Shaping a nanobody around a lysine of a HypC-family chaperone

A lysine projecting from a β-strand marked the centre of the site, with isoleucines and several polar and charged residues around it. The target was a HypC/HybG/HupF family hydrogenase formation chaperone from the Terrabacteria group, and the binder was a 125-residue nanobody. The structures and binding effects described here, however plausible, were computed and not measured.

Target sequence: MCLGIPAMVIEKGDNNSAIVSVQDIKQKISIALVDVNIGDWVLVHAGFAINKLEEADAQETLQILKELEIL

Starting nanobody: QVQLQESGGGLVQAGGSLRLSCAASGGTDSVTAMGWFRQAPGKEREFVAASDWDGGGTYYADSVRGRFTISRDNAKNTVYLEMNSLKPEDTAVYYCAAFGNYGANIDDGDDYEFWGQGTQVTVSS

Predicted complex (target, then binder):
Amino acid sequence: MCLGIPAMVIEKGDNNSAIVSVQDIKQKISIALVDVNIGDWVLVHAGFAINKLEEADAQETLQILKELEIL
Amino acid sequence: QVQLQESGGGLVQAGGSLRLSCAASGGTDSVTAMGWFRQAPGKEREFVAASDWDGGGTYYADSVRGRFTISRDNAKNTVYLEMNSLKPEDTAVYYCAAFGNYGANIDDGDDYEFWGQGTQVTVSS
């Protein structure tokens, strides 16, 4: 099972790209696999958004990752 | 093979201004962001600013926000760093850097694929 990191889309670009943010880390990713907008939460794996998340699910996952010291 | 060339460094008095340029050439179709890092003697290299080419966003280190402005020429693979209100603490070698791969953290130099040779900026008091 692949570990994914929740992040929020803060910028959309051309060619199915986006910038996402988690804890002030800003990462360039591909959104070719999902249909998302600025402000949406996504699960990021290997530089790709692989799933869209509801905010509550994203925040729960982030809290778990912080408690496990992964973040 | 992407090549980056910086220019515009030099000696300036505190409170002064400089403009750095970085031109990218050679296979630049794969570049999707360019930025600036700096390294002062005895210190680790640090992020300064970056421009995302796909979405047009700009990103700054807290230490330079409000004083430095990154911009790009849309018709060329060139970015500029306008540095105003310079302080002696801004003295460093400034490096242009670029990446094209997904997964890169925009303010993490270890994720940048291509680097220039650096240009010296010296701010005297």

Numbering ran sequentially along each chain, without an antibody scheme. In the starting model, the lysine, target K28, formed salt bridges with binder D52 and D54 in CDR2, accepted packing from F99 and Y102 in CDR3, and hydrogen-bonded to T32 in CDR1. The backbone of binder G103, A104 and I106 bonded to target residues K26 to K28. Each trial was made on the baseline, the best design up to that point, and compared with it.

The first trial changed G to D at position 56 and F to Y at position 99, and came out far behind in the prediction. Binder G56 had only grazed target E11, while F99 had lain against target K28. The variant could not be placed with confidence. A carboxylate near E11 or a hydroxyl near K28 might have been responsible, but the two were not separated.

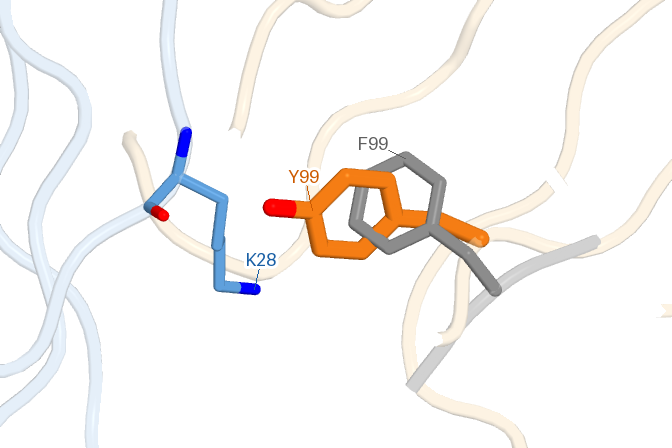
F to Y at position 99, overlaid on the earlier pose near target K28, with the old side chain gray, the new one orange and target residues blue. Only one of the repeated predictions is pictured each time, with dashes for its possible hydrogen bonds; the description keeps to bonds found in a majority of the models.

The second trial, D to L at position 54, was expected to reduce affinity sharply. The aspartate had paired with target K28 and hydrogen-bonded to S17, while its backbone bonded to D14. Leucine offers neither charge nor side-chain hydrogen bonds, which probably explained why no reliable pose emerged.

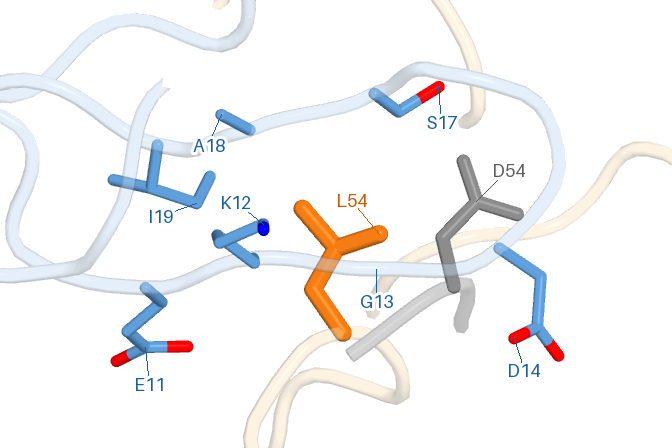
D to L at position 54, beside target G13, D14 and S17.

The third trial changed G to T at position 55 and was computed to be favorable. Glycine had merely brushed target E11, K12 and G13, whereas threonine packed against all three and reached A18 and I19, apparently filling vacant space. Binder D54 lost its contact with G13, and binder D52 no longer lay against the like-charged E11, which may also have helped. This design became the baseline.

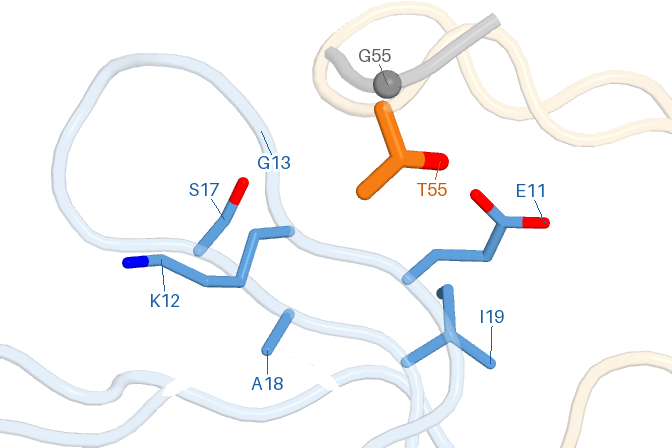
G to T at position 55, among target E11, K12, G13, A18 and I19.

With Y to M at position 102 and G to F at position 103, the fourth trial was much less likely to bind, by the model. The tyrosine had covered target K28, I29, S30 and G47, and the glycine backbone had bonded to Q27 and K28. No dependable pose remained. Losing the flat ring or crowding the paired backbones could each have accounted for this.

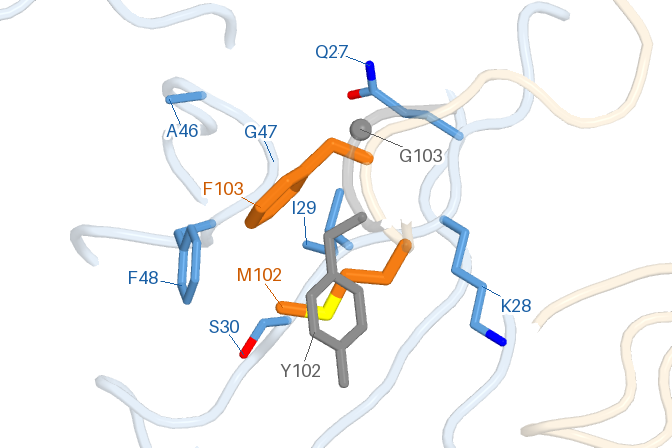
Y to M at position 102 and G to F at position 103, overlaid on the earlier pose near target Q27 to S30 and G47.

The fifth trial combined D to V at position 52 with D to Y at position 54, and was computed to be strongly unfavorable. Both salt bridges to target K28 were removed at once, leaving the lysine presumably without a counter-charge, and the model found no convincing arrangement.

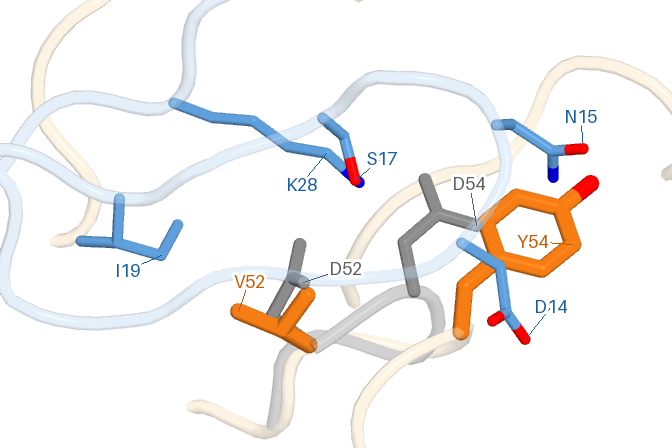
D to V at position 52 and D to Y at position 54, overlaid on the earlier pose near target D14, S17, I19 and K28.

In the sixth trial, D to Y at position 54 accompanied I to W at position 106, and the pair fell far behind in the prediction. In this baseline, binder D54 bonded to target N15 as well as K28, and binder I106 rested on I19 and K26. The pose became uncertain, perhaps through the lost charge, the two bulky rings, or both.

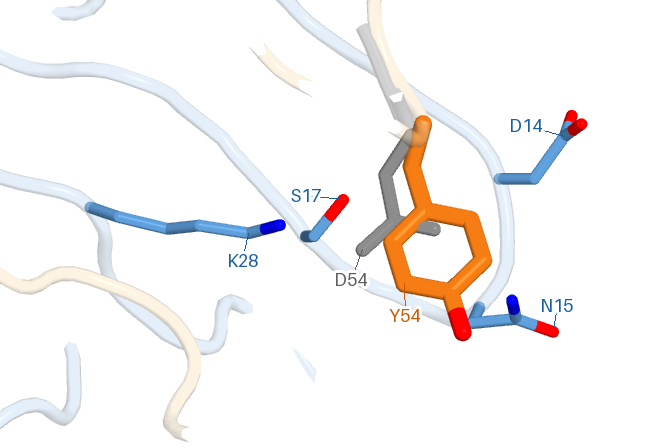
D to Y at position 54, overlaid on the earlier pose beside target D14, N15, S17 and K28.

The seventh trial, Y to T at position 59 with I to L at position 106, left predicted affinity about the same. The smaller threonine kept the tyrosine's contact with target K26 but lost I19. Leucine retained I19 and the backbone bond to K26, and packed against Q27 and K28 instead of K26. This edge seemed tolerant of modest reshaping, but the baseline was kept.

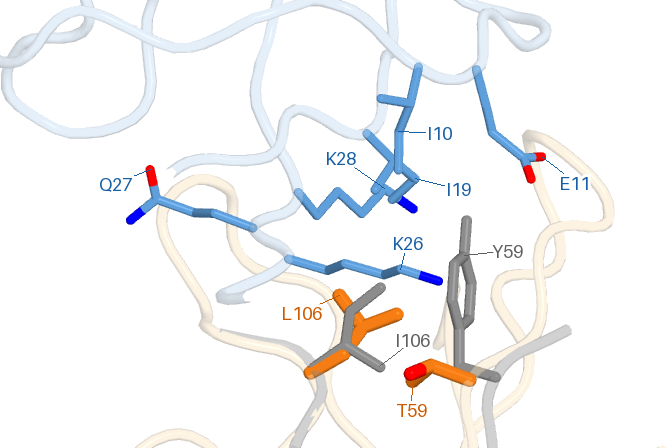
Y to T at position 59 and I to L at position 106, near target I19 and K26 to K28.

A large drop in affinity was expected from the eighth trial, T to D at position 55. Threonine had nestled between target E11 and the nonpolar A18 and I19. Aspartate gave no trustworthy pose, plausibly because it brought a negative charge next to a glutamate and into a spot that would shield it from water.

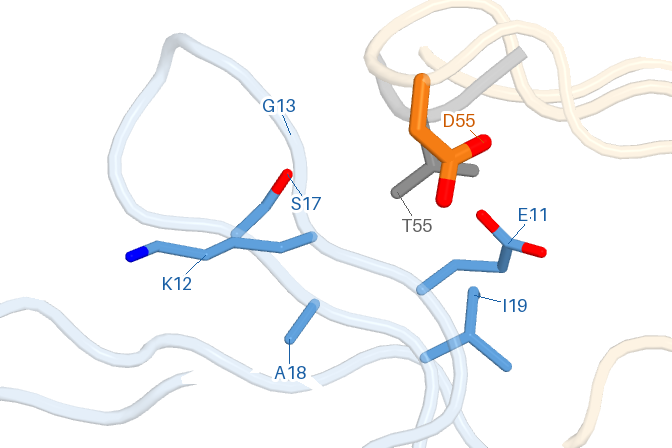
T to D at position 55, beside target E11, G13, A18 and I19.

The ninth trial changed A to W at position 104 and N to K at position 105, and binding became far less likely, by the model. The alanine backbone had bonded to target K28, while the asparagine touched I25 and hydrogen-bonded to Q27. The variant had no settled pose. Tryptophan may have disrupted the backbone pairing, or the new lysine may have been repelled by target K26 and K28.

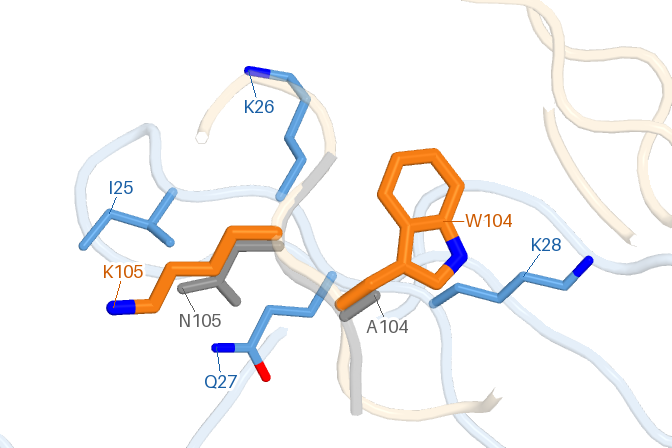
A to W at position 104 and N to K at position 105, along target I25 to K28.

The tenth trial, D to L at position 54 with T to S at position 55, was also computed to be highly unfavorable, and could not be docked reliably. Serine lacked a methyl group for the threonine's packing around target G13 and I19. However, the same leucine had already undone the predicted complex alone, so little could be learned about serine.

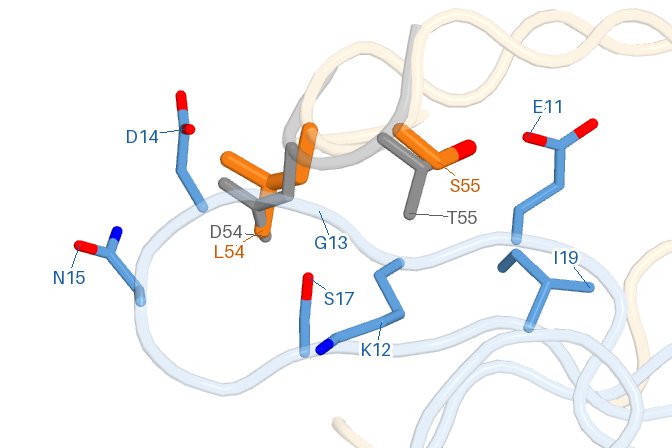
D to L at position 54 and T to S at position 55, near target E11 to N15, S17 and I19.

In the eleventh trial, Y to Q at position 102 came out far behind in the prediction. Tyrosine had packed against target K28, I29, S30 and G47 and hydrogen-bonded to the backbone of N15. Glutamine kept only the contact with S30, suggesting that a flexible polar chain could not replace the broad face of a ring.

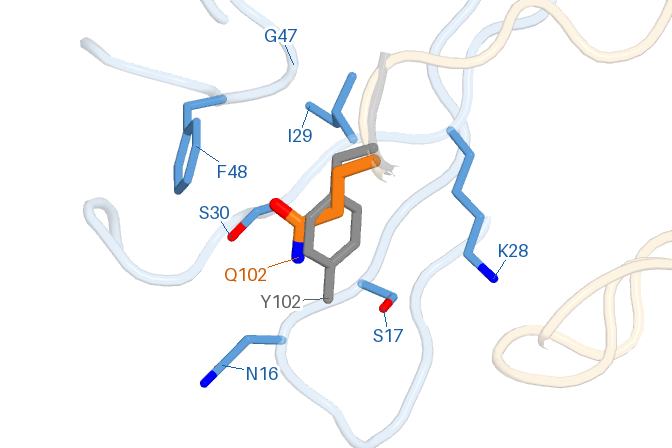
Y to Q at position 102, near target K28, I29, S30 and G47.

The twelfth trial paired D to I at position 52 with N to D at position 105, and came out level in the prediction. Isoleucine gave up the salt bridge and packing with target K28 and touched only I19, while the new aspartate preserved the asparagine's contacts with I25 and Q27. Binder T55 gained a hydrogen bond to target E11, and binder D54 exchanged its backbone bond to D14 for one to S17. The bridge from position 52 thus appeared dispensable here, although these shifts or the added negative charge may have compensated. Neither change was carried forward.

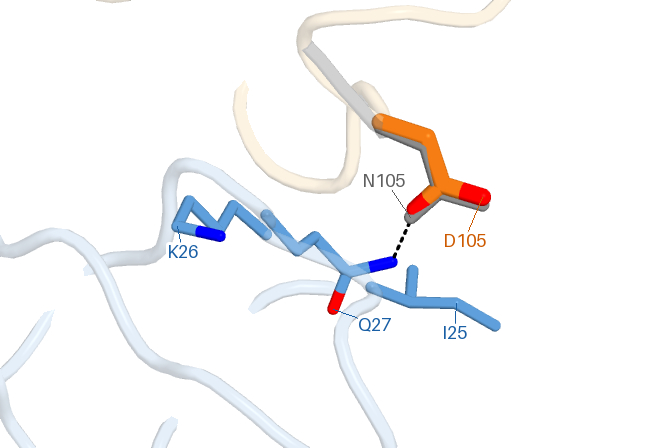
N to D at position 105, beside target I25, K26 and Q27.

For the thirteenth trial, D to I at position 54 and Y to R at position 102, affinity was expected to fall steeply. The changes removed a salt bridge to target K28 and the ring that packed against it, and introduced a like charge nearby. Any of these could have explained the absence of a credible pose.

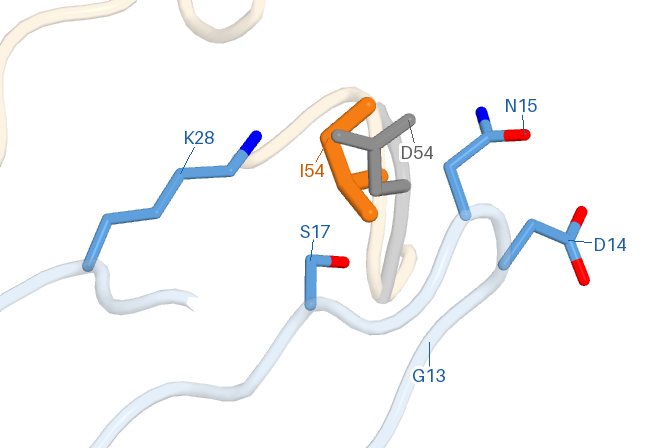
D to I at position 54, overlaid on the earlier pose near target D14, N15, S17 and K28.

The fourteenth trial, T to K at position 32 with G to A at position 103, was much less likely to bind, by the model. The threonine's hydrogen bond to target K28 gave way to packing between two lysines, a probable source of repulsion. Alanine kept both of the glycine's backbone bonds, though strain from its methyl group could not be excluded. Elsewhere, binder T55 lost touch with target I19, and binder D54 gained a bond to S17.

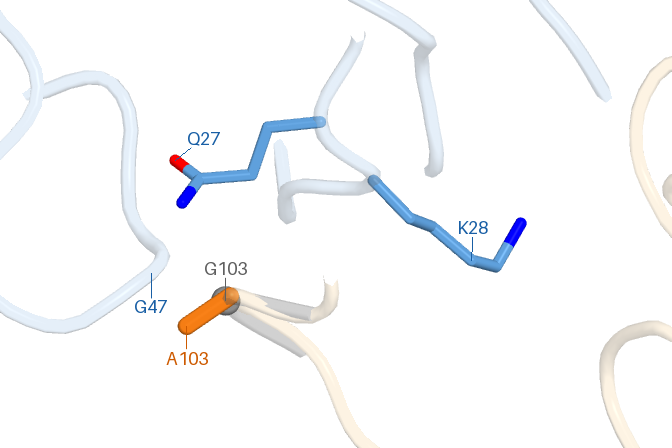
G to A at position 103, near target Q27, K28 and G47.

The fifteenth trial changed T to I at position 55 and Y to V at position 102, and was computed to be very unfavorable. Isoleucine kept target E11, A18 and I19 but traded K12 and G13 for S17, and binder Y59 gained a bond to E11. Valine touched only target G47 and F48, abandoning K28 to S30. That loss resembled the glutamine result, although the isoleucine may have contributed.

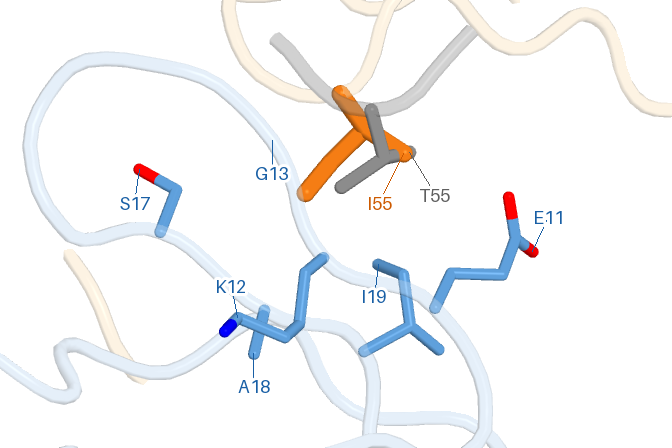
T to I at position 55, among target E11, S17, A18 and I19.

The sixteenth trial, Y to F at position 102 with D to E at position 107, was expected to enhance affinity. Phenylalanine lost the hydrogen bond to target N15, but kept all of the tyrosine's packing and added S17, suggesting that the ring mattered more than the hydroxyl. Binder D107 had made no lasting contact, whereas the longer glutamate just reached target K26 and may have added some attraction. The credit could not be divided, and both changes entered the baseline.

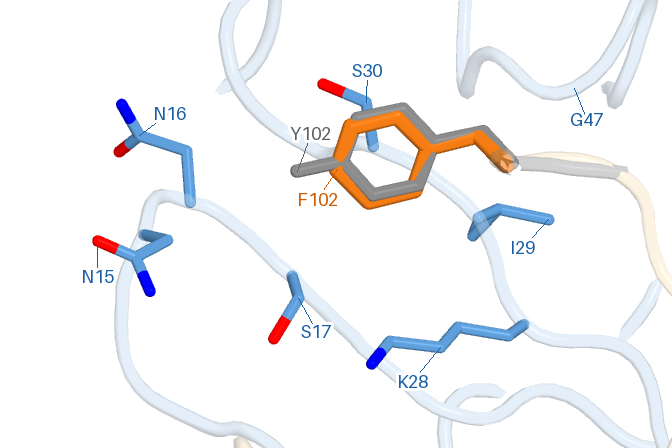
Y to F at position 102, against target S17, K28, I29, S30 and G47.

In the seventeenth trial, D to N at position 54 and F to H at position 102 came out far behind in the prediction, without a secure pose. Asparagine kept the aspartate's shape but not its charge for target K28, and histidine offered a smaller, more polar ring to I29 and its neighbours. Either could have been responsible.

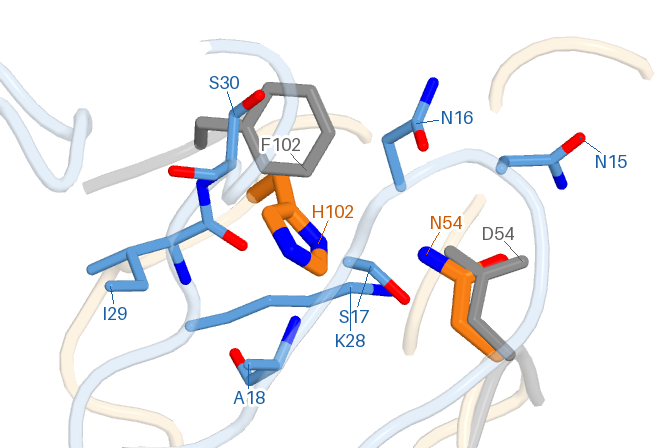
D to N at position 54 and F to H at position 102, overlaid on the earlier pose near target N15, S17 and K28 to S30.

The eighteenth trial, D to N at position 52, was expected to reduce affinity greatly. The salt bridge to target K28 was no longer possible, and the complex could not be modelled with confidence. Lost charge was not a sufficient explanation, since isoleucine had been tolerated here alongside D105 in an earlier baseline. Nonpolar packing or that extra acid may have made the difference, but the contacts did not settle it.

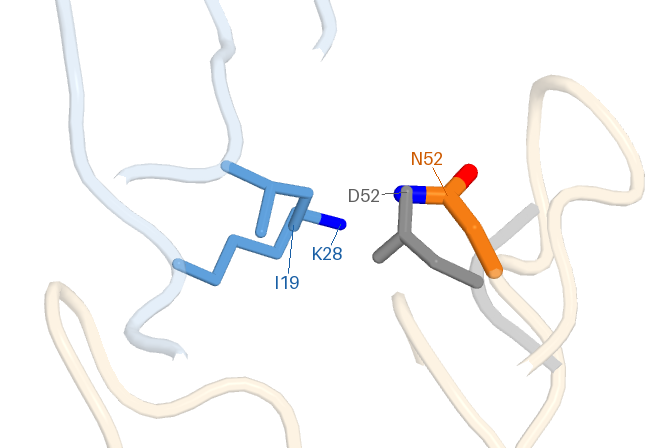
D to N at position 52, overlaid on the earlier pose near target I19 and K28.

The best design overall came from the sixteenth trial and carried G to T at position 55, Y to F at position 102 and D to E at position 107. It had a confidently modelled interface and came out far ahead of the start in the prediction.

Final nanobody: QVQLQESGGGLVQAGGSLRLSCAASGGTDSVTAMGWFRQAPGKEREFVAASDWDTGGTYYADSVRGRFTISRDNAKNTVYLEMNSLKPEDTAVYYCAAFGNFGANIEDGDDYEFWGQGTQVTVSS

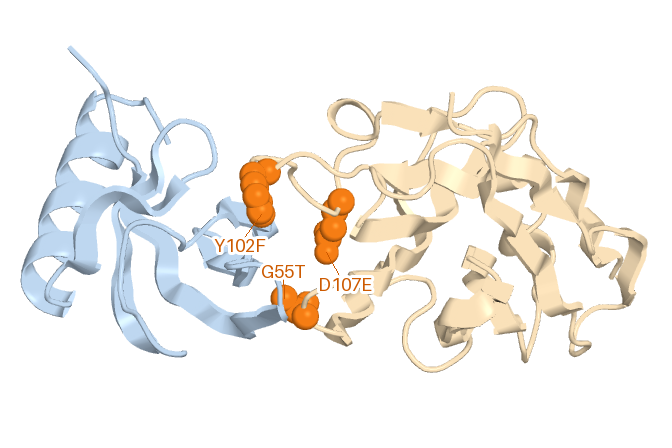
The final complex, with the target pale blue, the binder pale orange and side chains that differ from the start shown as orange spheres.

Taken together, the predictions favored a binder that surrounded target K28 with negative charge, a hydrogen-bonding partner and aromatic rings. They favored aspartate at binder position 54, where every variant with a replacement fared far worse, and, less strictly, at position 52. Position 55 was best served by a small, neutral threonine against target E11 to G13 and I19, and position 102 by a phenyl ring across K28 to S30 and G47. The best design also kept T32 and F99 on the lysine, and small residues at 103 and 104, whose backbones joined that of 106 in bonding to target K26 to K28. Positions 59, 105 and 106 accepted some variation, and glutamate at 107 was compatible with the best result. The predictions argued against an acid at 55 and a flexible polar chain at 102. More tentatively, because these changes came in pairs, they also argued against positive charge near K28 and bulky rings along the paired backbone.